User: The target is a DUF2513 domain-containing protein from Halomonas.

Target sequence: MPRDNIADFNLCAGLIFSQTLAAFPNEIFLDKKAICEVLLNKELQEHKQDAYGQLYLDDSEHEEALKFVNGTGRWLVDEGYLRSRSQFHEPGAVTLTQNGFYILGTEALTSRGERLGRKLSENVEAGMWDAVREVTSDVLLAGIKLGWQELIKAPGSTS

Starting binder: SLATRLISILASSPSARKEAEKAIKIIEKHGDDIDEYDQYLQQYLADMNVKPDELIAIVKEAIEEGDFDLLEDFLDDLDFFIEQEIRKAQ

Backbone model:
Amino acid sequence: MPRDNIADFNLCAGLIFSQTLAAFPNEIFLDKKAICEVLLNKELQEHKQDAYGQLYLDDSEHEEALKFVNGTGRWLVDEGYLRSRSQFHEPGAVTLTQNGFYILGTEALTSRGERLGRKLSENVEAGMWDAVREVTSDVLLAGIKLGWQELIKAPGSTS
Amino acid sequence: SLATRLISILASSPSARKEAEKAIKIIEKHGDDIDEYDQYLQQYLADMNVKPDELIAIVKEAIEEGDFDLLEDFLDDLDFFIEQEIRKAQ
């Protein structure tokens, strides 16, 4: 069966949001190994080191999951949820943007009185991964709605 | 070591002297142990999915193009990575 990219993305993005929210407003390097362990549902070893000092992974599932985590992080930067000053394609140190923090850090975004960031953090701590996927989907929907509100209010804006 | 290669490339270019000095100051700041610095550099690259030879090529190209802001930002990001890793070990 092919991997469910959307379910994996929602879980991965949710874990990234949880780490960046807990650190806000400080920049952090994501704990990518912890995210990979959740995605793969297994404990992972540290990188191995060859005779020349280069680090590598001898677990192809881990290597692919790391690429997915980095790709998810890059997408969140490109879409305006995170910012990073990394000079590489992959994200380095990251923090929430104003929009990312607004969506996660304020109750005003949920019509049901739910604090999306708090709900996310609680489900991450409890290991409730399906709930993390669902909350993350709500976070991303809130980001889309915020973008629609800005577009509607902008003078002379057209699609 | 990769750390030695990086410093050598920076130090051998007169135009990158400030970046070479910055790299050395980062080593001095974190215990003045080039082997330990090399381990953190290898961890940083692995985390970023960048191979050692790719880094060296990027640094050489940045020097040739005069993109010293790139080199400064890289060194700042690495310094911050090392600080975070040290704090985790405490």

Expert: All structures here, and every verdict on whether binding rises, falls or holds, are computed rather than measured.

User: After the binder swap Q39N, does predicted binding go down?

Expert: No, it stays about level. Q39 hydrogen-bonds to the target's Q49, while the shorter asparagine only grazes it, so that bond seems dispensable. The starting design remains the reference, meaning the best design so far.

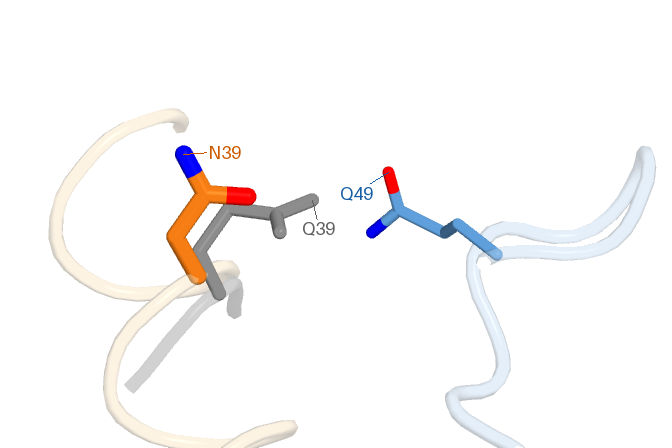
Q39N beside the target's Q49, with the old side chain gray, the new one orange and target residues blue. Only one of the repeated predictions is pictured each time, with dashes for its possible hydrogen bonds; the text follows the consensus of the predictions, so the two can differ.

User: What is the expected binding outcome of D77I?

Expert: Much weaker binding is predicted. D77, on the binder's fifth helix, rests against the target's F29. Isoleucine might seem a good partner for that ring, but the variant has no reliable bound structure. The site may need a polar group or reject a branched, greasy one.

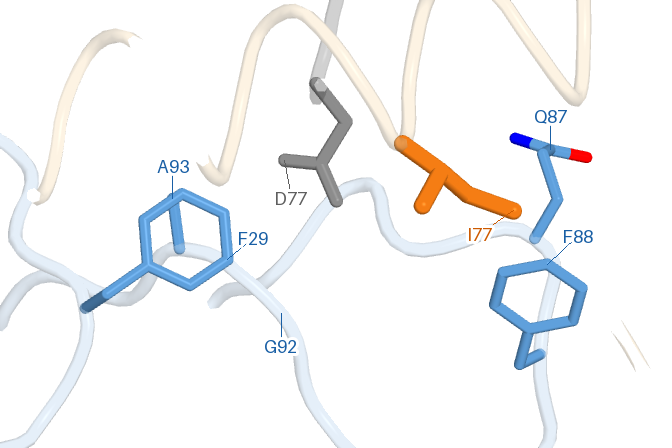
D77I laid onto the reference pose, near target F29, F88, G92 and A93.

User: True or false: A46P with L70I would favor binding.

Expert: False; the pair is predicted to disfavor it strongly, and no dependable complex emerges. In the reference, A46 touches target H47 and L55, and L70 touches target Q87. Proline could disrupt the third helix, where A46 sits, but neither swap is tested alone.

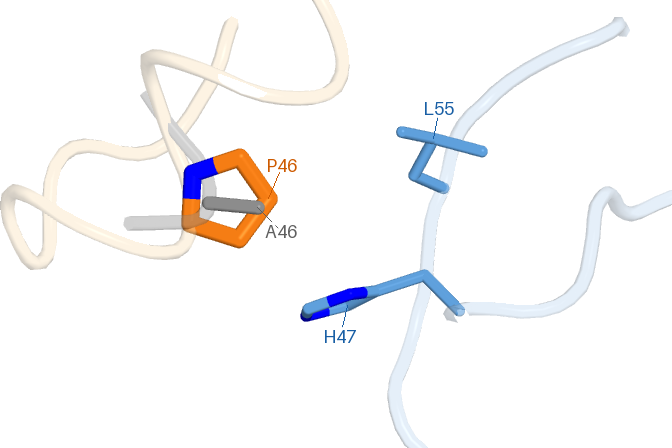
A46P, with the target's H47 and L55.

User: Does modelled binding drop after D47S?

Expert: No, it holds roughly steady. D47, also on the third helix, forms a salt bridge with the target's K32. Serine substitutes a hydrogen bond and keeps the backbone bonds to target K32 and N70, suggesting that the charge adds little. The reference stays.

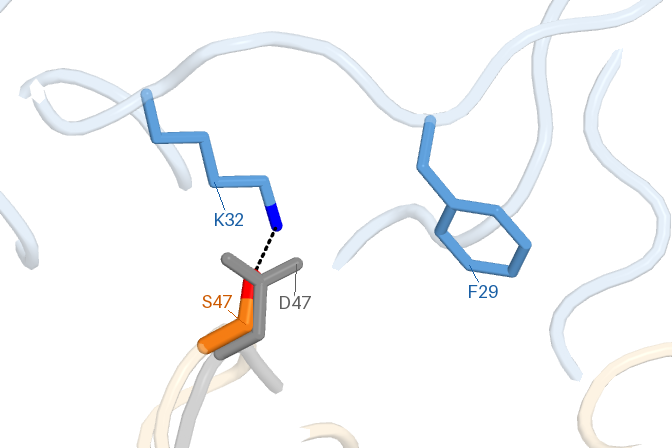
D47S beside target F29 and K32.

User: What should we expect from D77M plus Q84M?

Expert: Binding is expected to diminish. M77 reaches target R85 and A93 as well as F29. M84 still lies against F29 but cannot make glutamine's hydrogen bond to its backbone, and the binder's D73 loses its bond to target Q87. The extra packing may not repay the polar losses, though the blame cannot be divided between the swaps.

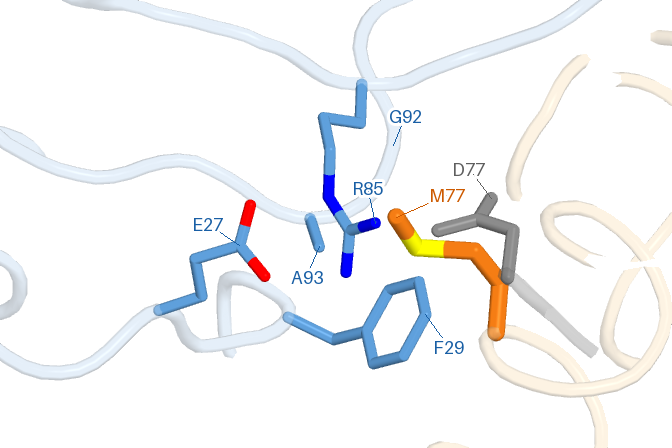
D77M among target E27, F29, R85, G92 and A93.

User: True or false: D47Y would favor binding.

Expert: True, and the predicted gain is large. Tyrosine gives up the salt bridge but lies against target F29 and K32, keeps the backbone bond to K32 and adds a hydrogen bond to the backbone of target L30. A ring tipped with a hydroxyl can both cover nonpolar surface and satisfy a backbone group, which plausibly outweighs the contacts lost with target Q87. This variant becomes the reference.

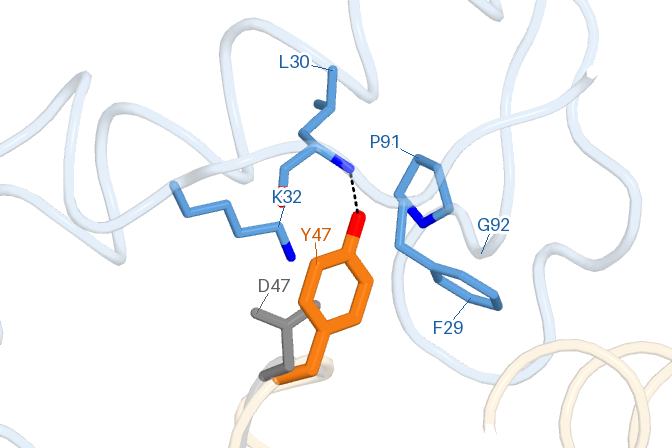
D47Y with target F29, L30, K32, P91 and G92.

User: Does Y44M lower the predicted binding?

Expert: Yes, it does. Y44, on the third helix, only skims target F29 in the reference. Methionine packs against that ring more fully, while the binder's M48 loses touch with target P91. The contacts do not clearly explain the decline; perhaps an aromatic ring here supports the binder's own fold.

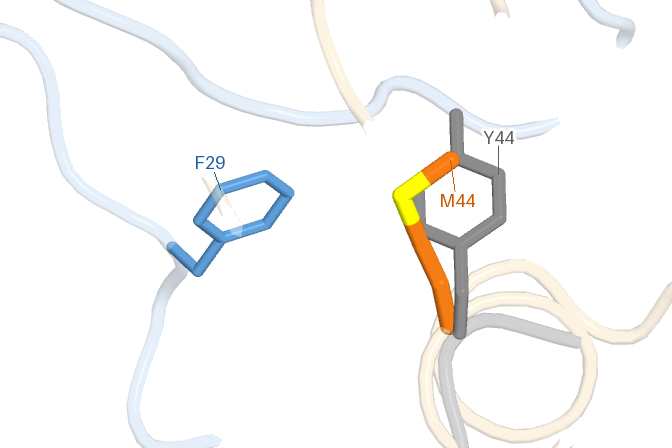
Y44M next to the target's F29.

User: What is the likely outcome of M48A?

Expert: The prediction is weaker binding. M48 stretches along the target loop formed by E90, P91 and G92, whereas alanine touches only target H89. A long, flexible side chain seems to fill space that a methyl group leaves empty.

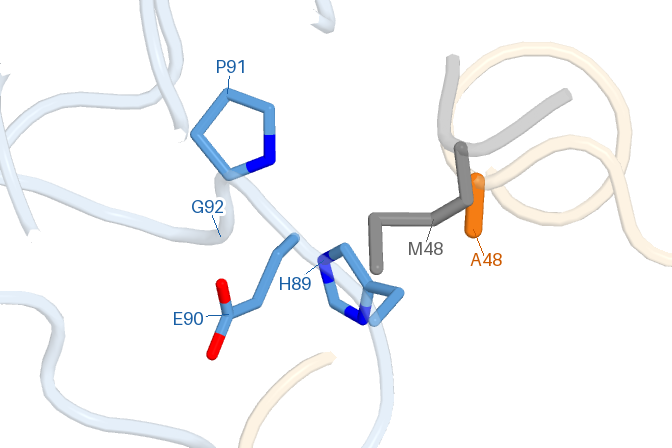
M48A against target H89, E90, P91 and G92.

User: True or false: Y47F together with D77Y would help binding.

Expert: False; predicted binding suffers badly, with no trustworthy placement on the target. Phenylalanine lacks the hydroxyl for bonding to target L30. In the current reference, D77 nestles among target F29, R85, S86 and G92 and hydrogen-bonds to the backbone of A93, a niche tyrosine may overfill. Either swap could be responsible.

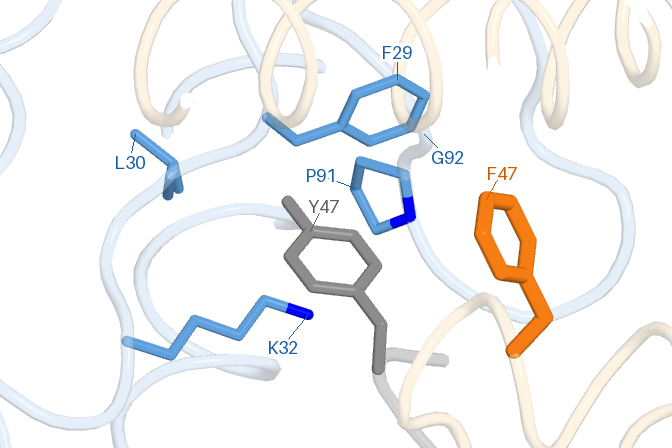
Y47F laid onto the reference pose, near target F29, L30 and K32.

User: Is binding predicted to fall with Y44F and D76F?

Expert: No, it stays about even. F44 settles against target F29 and F76 against target R85, where the old residues made only glancing contact. The binder's D77 also gains a salt bridge to R85. These additions bring no clear advantage, so the reference is unchanged.

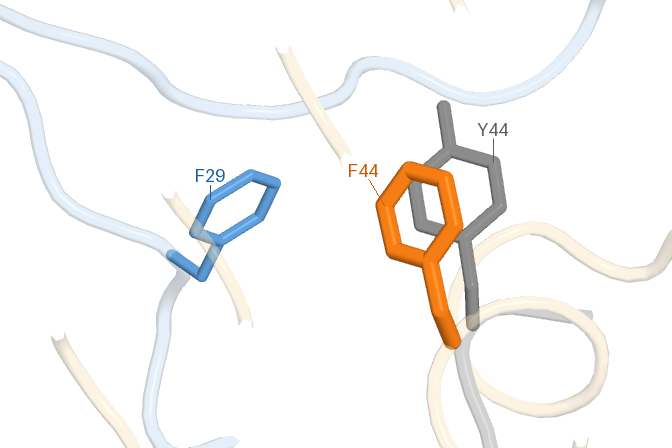
Y44F beside the target's F29.

User: What is the expected outcome of Q42N with P52Q?

Expert: Binding is predicted to improve. N42 keeps its contact with target G53 but lets go of target L55. At position 52, on the fourth helix, proline simply leans on target Q54. Glutamine keeps that contact, hydrogen-bonds to the backbone of target Y52 and bonds to Q54 through its own backbone.

Proline has no backbone NH to donate, so its replacement is an appealing explanation, although the swaps are not separated. Both join Y47 in the new reference.

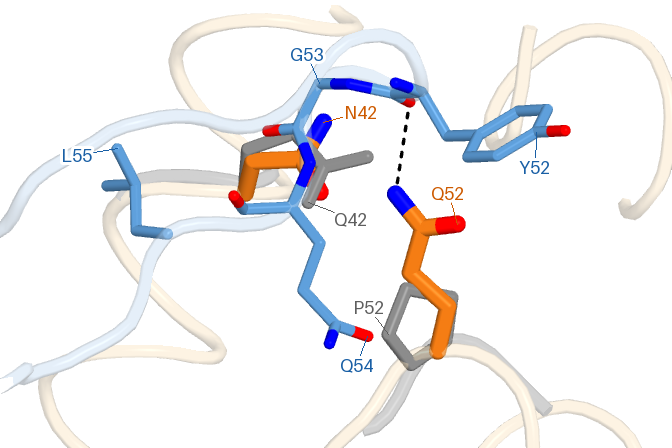
Q42N and P52Q alongside target Y52, G53, Q54 and L55.

User: True or false: D38N would favor binding.

Expert: False; it is predicted to weaken it. Neither residue at this third-helix position keeps in touch with the target. Contacts shift elsewhere, with the binder's A46, Y47 and M48 slipping off target H47, L30 and E90 respectively while others form. Any effect is presumably indirect, and its cause is unclear.

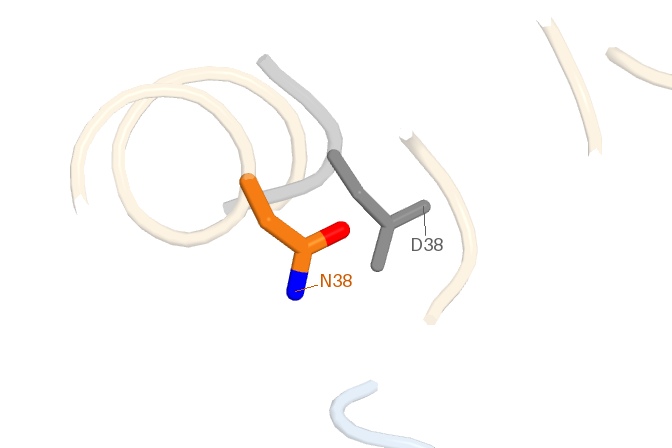
D38N, with no target residue close enough to draw.

User: Does computed binding go down after F74M and F80L?

Expert: No, it is roughly preserved. On the fifth helix, M74 takes over the contact with target F88. L80 still meets target E27 and F29 but no longer reaches R85 or A93. Other nonpolar side chains can apparently stand in for these rings, though the reference is not displaced.

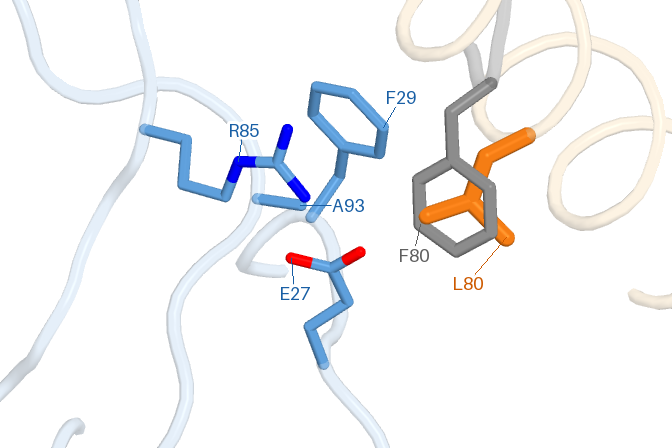
F80L with target E27, F29, R85 and A93.

User: What is expected of Y47D plus N49G?

Expert: A steep loss of binding is predicted. Aspartate restores the salt bridge to target K32 but surrenders the contacts with F29 and L30. Glycine, in the binder's loop, drops N49's contact with target L66, and the binder's D77 loses its bond to target A93. Undoing the tyrosine likely explains much of this, given its earlier gain alone, but glycine may contribute.

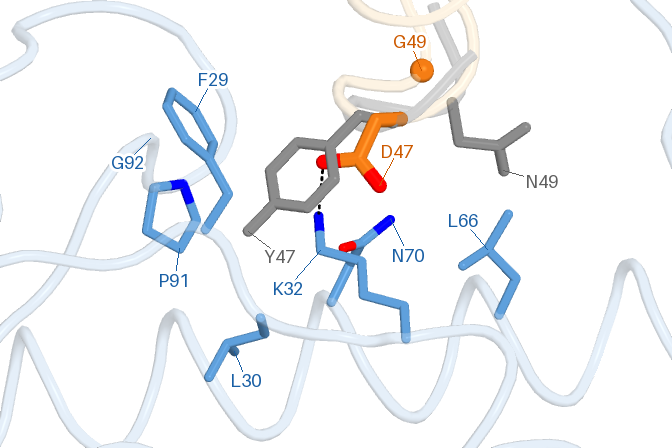
Y47D and N49G near target F29, L30, K32 and L66.

User: True or false: F74M on its own would favor binding.

Expert: False; predicted binding is essentially unaffected. Methionine maintains the contact with target F88 and also reaches Q87. This isolated swap suggests that position 74 does not need an aromatic ring. The reference keeps F74.

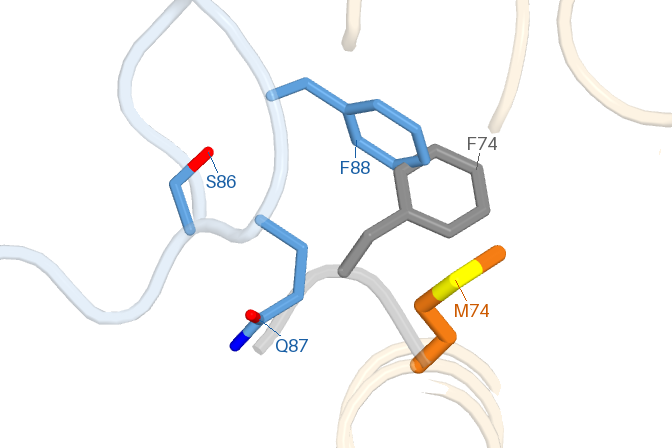
F74M beside target S86, Q87 and F88.

User: Does predicted binding decline with Q43W and Q52S?

Expert: Yes, sharply, and no convincing bound arrangement is found. Q43 sits against target L55, where tryptophan may be too bulky. Serine may be too short to reproduce Q52's bond to the backbone of target Y52. Their separate effects are unknown.

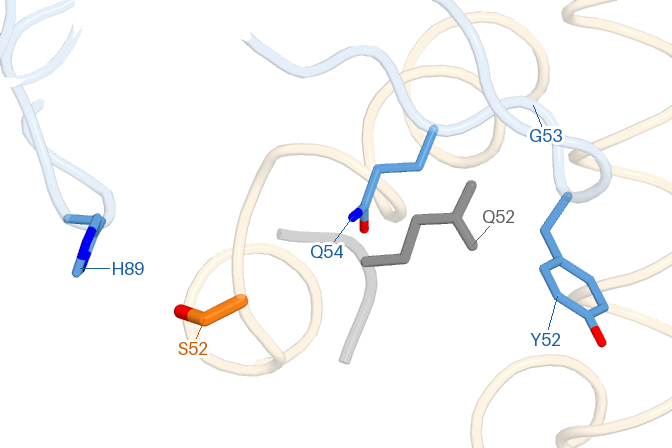
Q52S laid onto the reference pose, near target Y52, G53, Q54 and H89.

User: What is the expected binding outcome of S8K?

Expert: Probably little change. Position 8 lies on the first helix, and neither serine nor lysine makes lasting contact with the target, so the added charge seems to have no partner there. The reference stands.

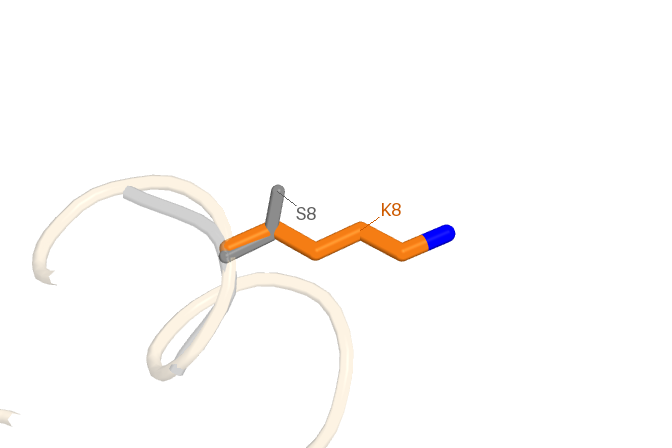
S8K, with no target residue near enough to show.

User: True or false: Y47T with F74S would favor binding.

Expert: False; a large loss is predicted. Threonine makes backbone bonds to target K32 and N70 but loses tyrosine's packing and its bond to L30. Serine hardly reaches target F88. Both swaps strip away nonpolar bulk, which probably matters, although their shares cannot be told apart.

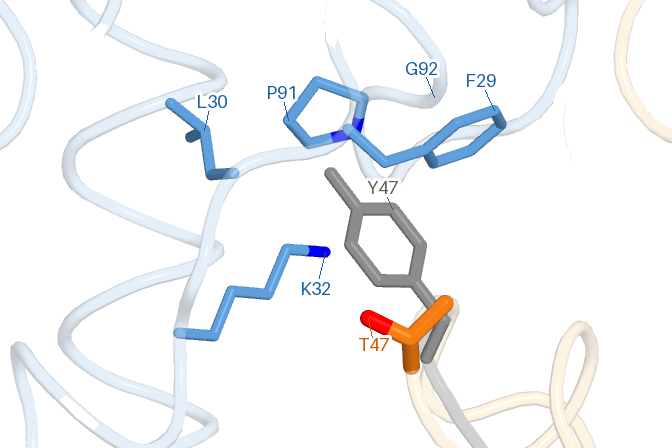
Y47T with target F29, L30, K32, P91 and G92.

User: Which design comes out best overall?

Expert: The one carrying Q42N, D47Y and P52Q. It is predicted to bind far better than the start, with a confidently modelled interface.

Final binder: SLATRLISILASSPSARKEAEKAIKIIEKHGDDIDEYDQYLNQYLAYMNVKQDELIAIVKEAIEEGDFDLLEDFLDDLDFFIEQEIRKAQ

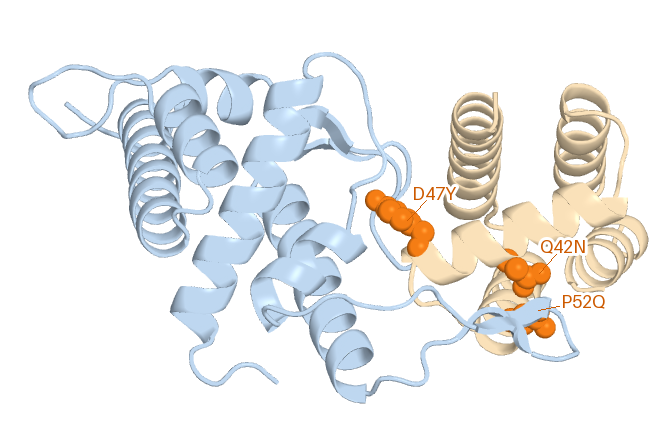
The final complex, with the target pale blue, the binder pale orange and the side chains that differ from the start as orange spheres.

User: What does this target want from a binder?

Expert: The predictions favor covering the target's F29 and F88 while hydrogen-bonding to nearby backbone. The clearest preference is tyrosine at binder position 47, packing against target F29, L30 and K32 and bonding to L30's backbone. Binder residues D77, F80, F81 and Q84 also surround F29, while L55, I58, L70 and F74 cover F88. Methionine is tolerated at 74, and alongside it leucine at 80.

They also favor a long side chain at 48, an aromatic ring at 44, aspartate at 77 to meet the target's A93 backbone, and glutamine at 52, paired with N42, to engage target Y52 and Q54.

They argue against shrinking 47 or 48, putting large hydrophobic residues at 77, and swapping D38 for asparagine. Proline at 46, tryptophan at 43 and serine at 52 or 74 are suspect, though each appears only with another swap. Added contacts alone do not reliably improve predicted binding.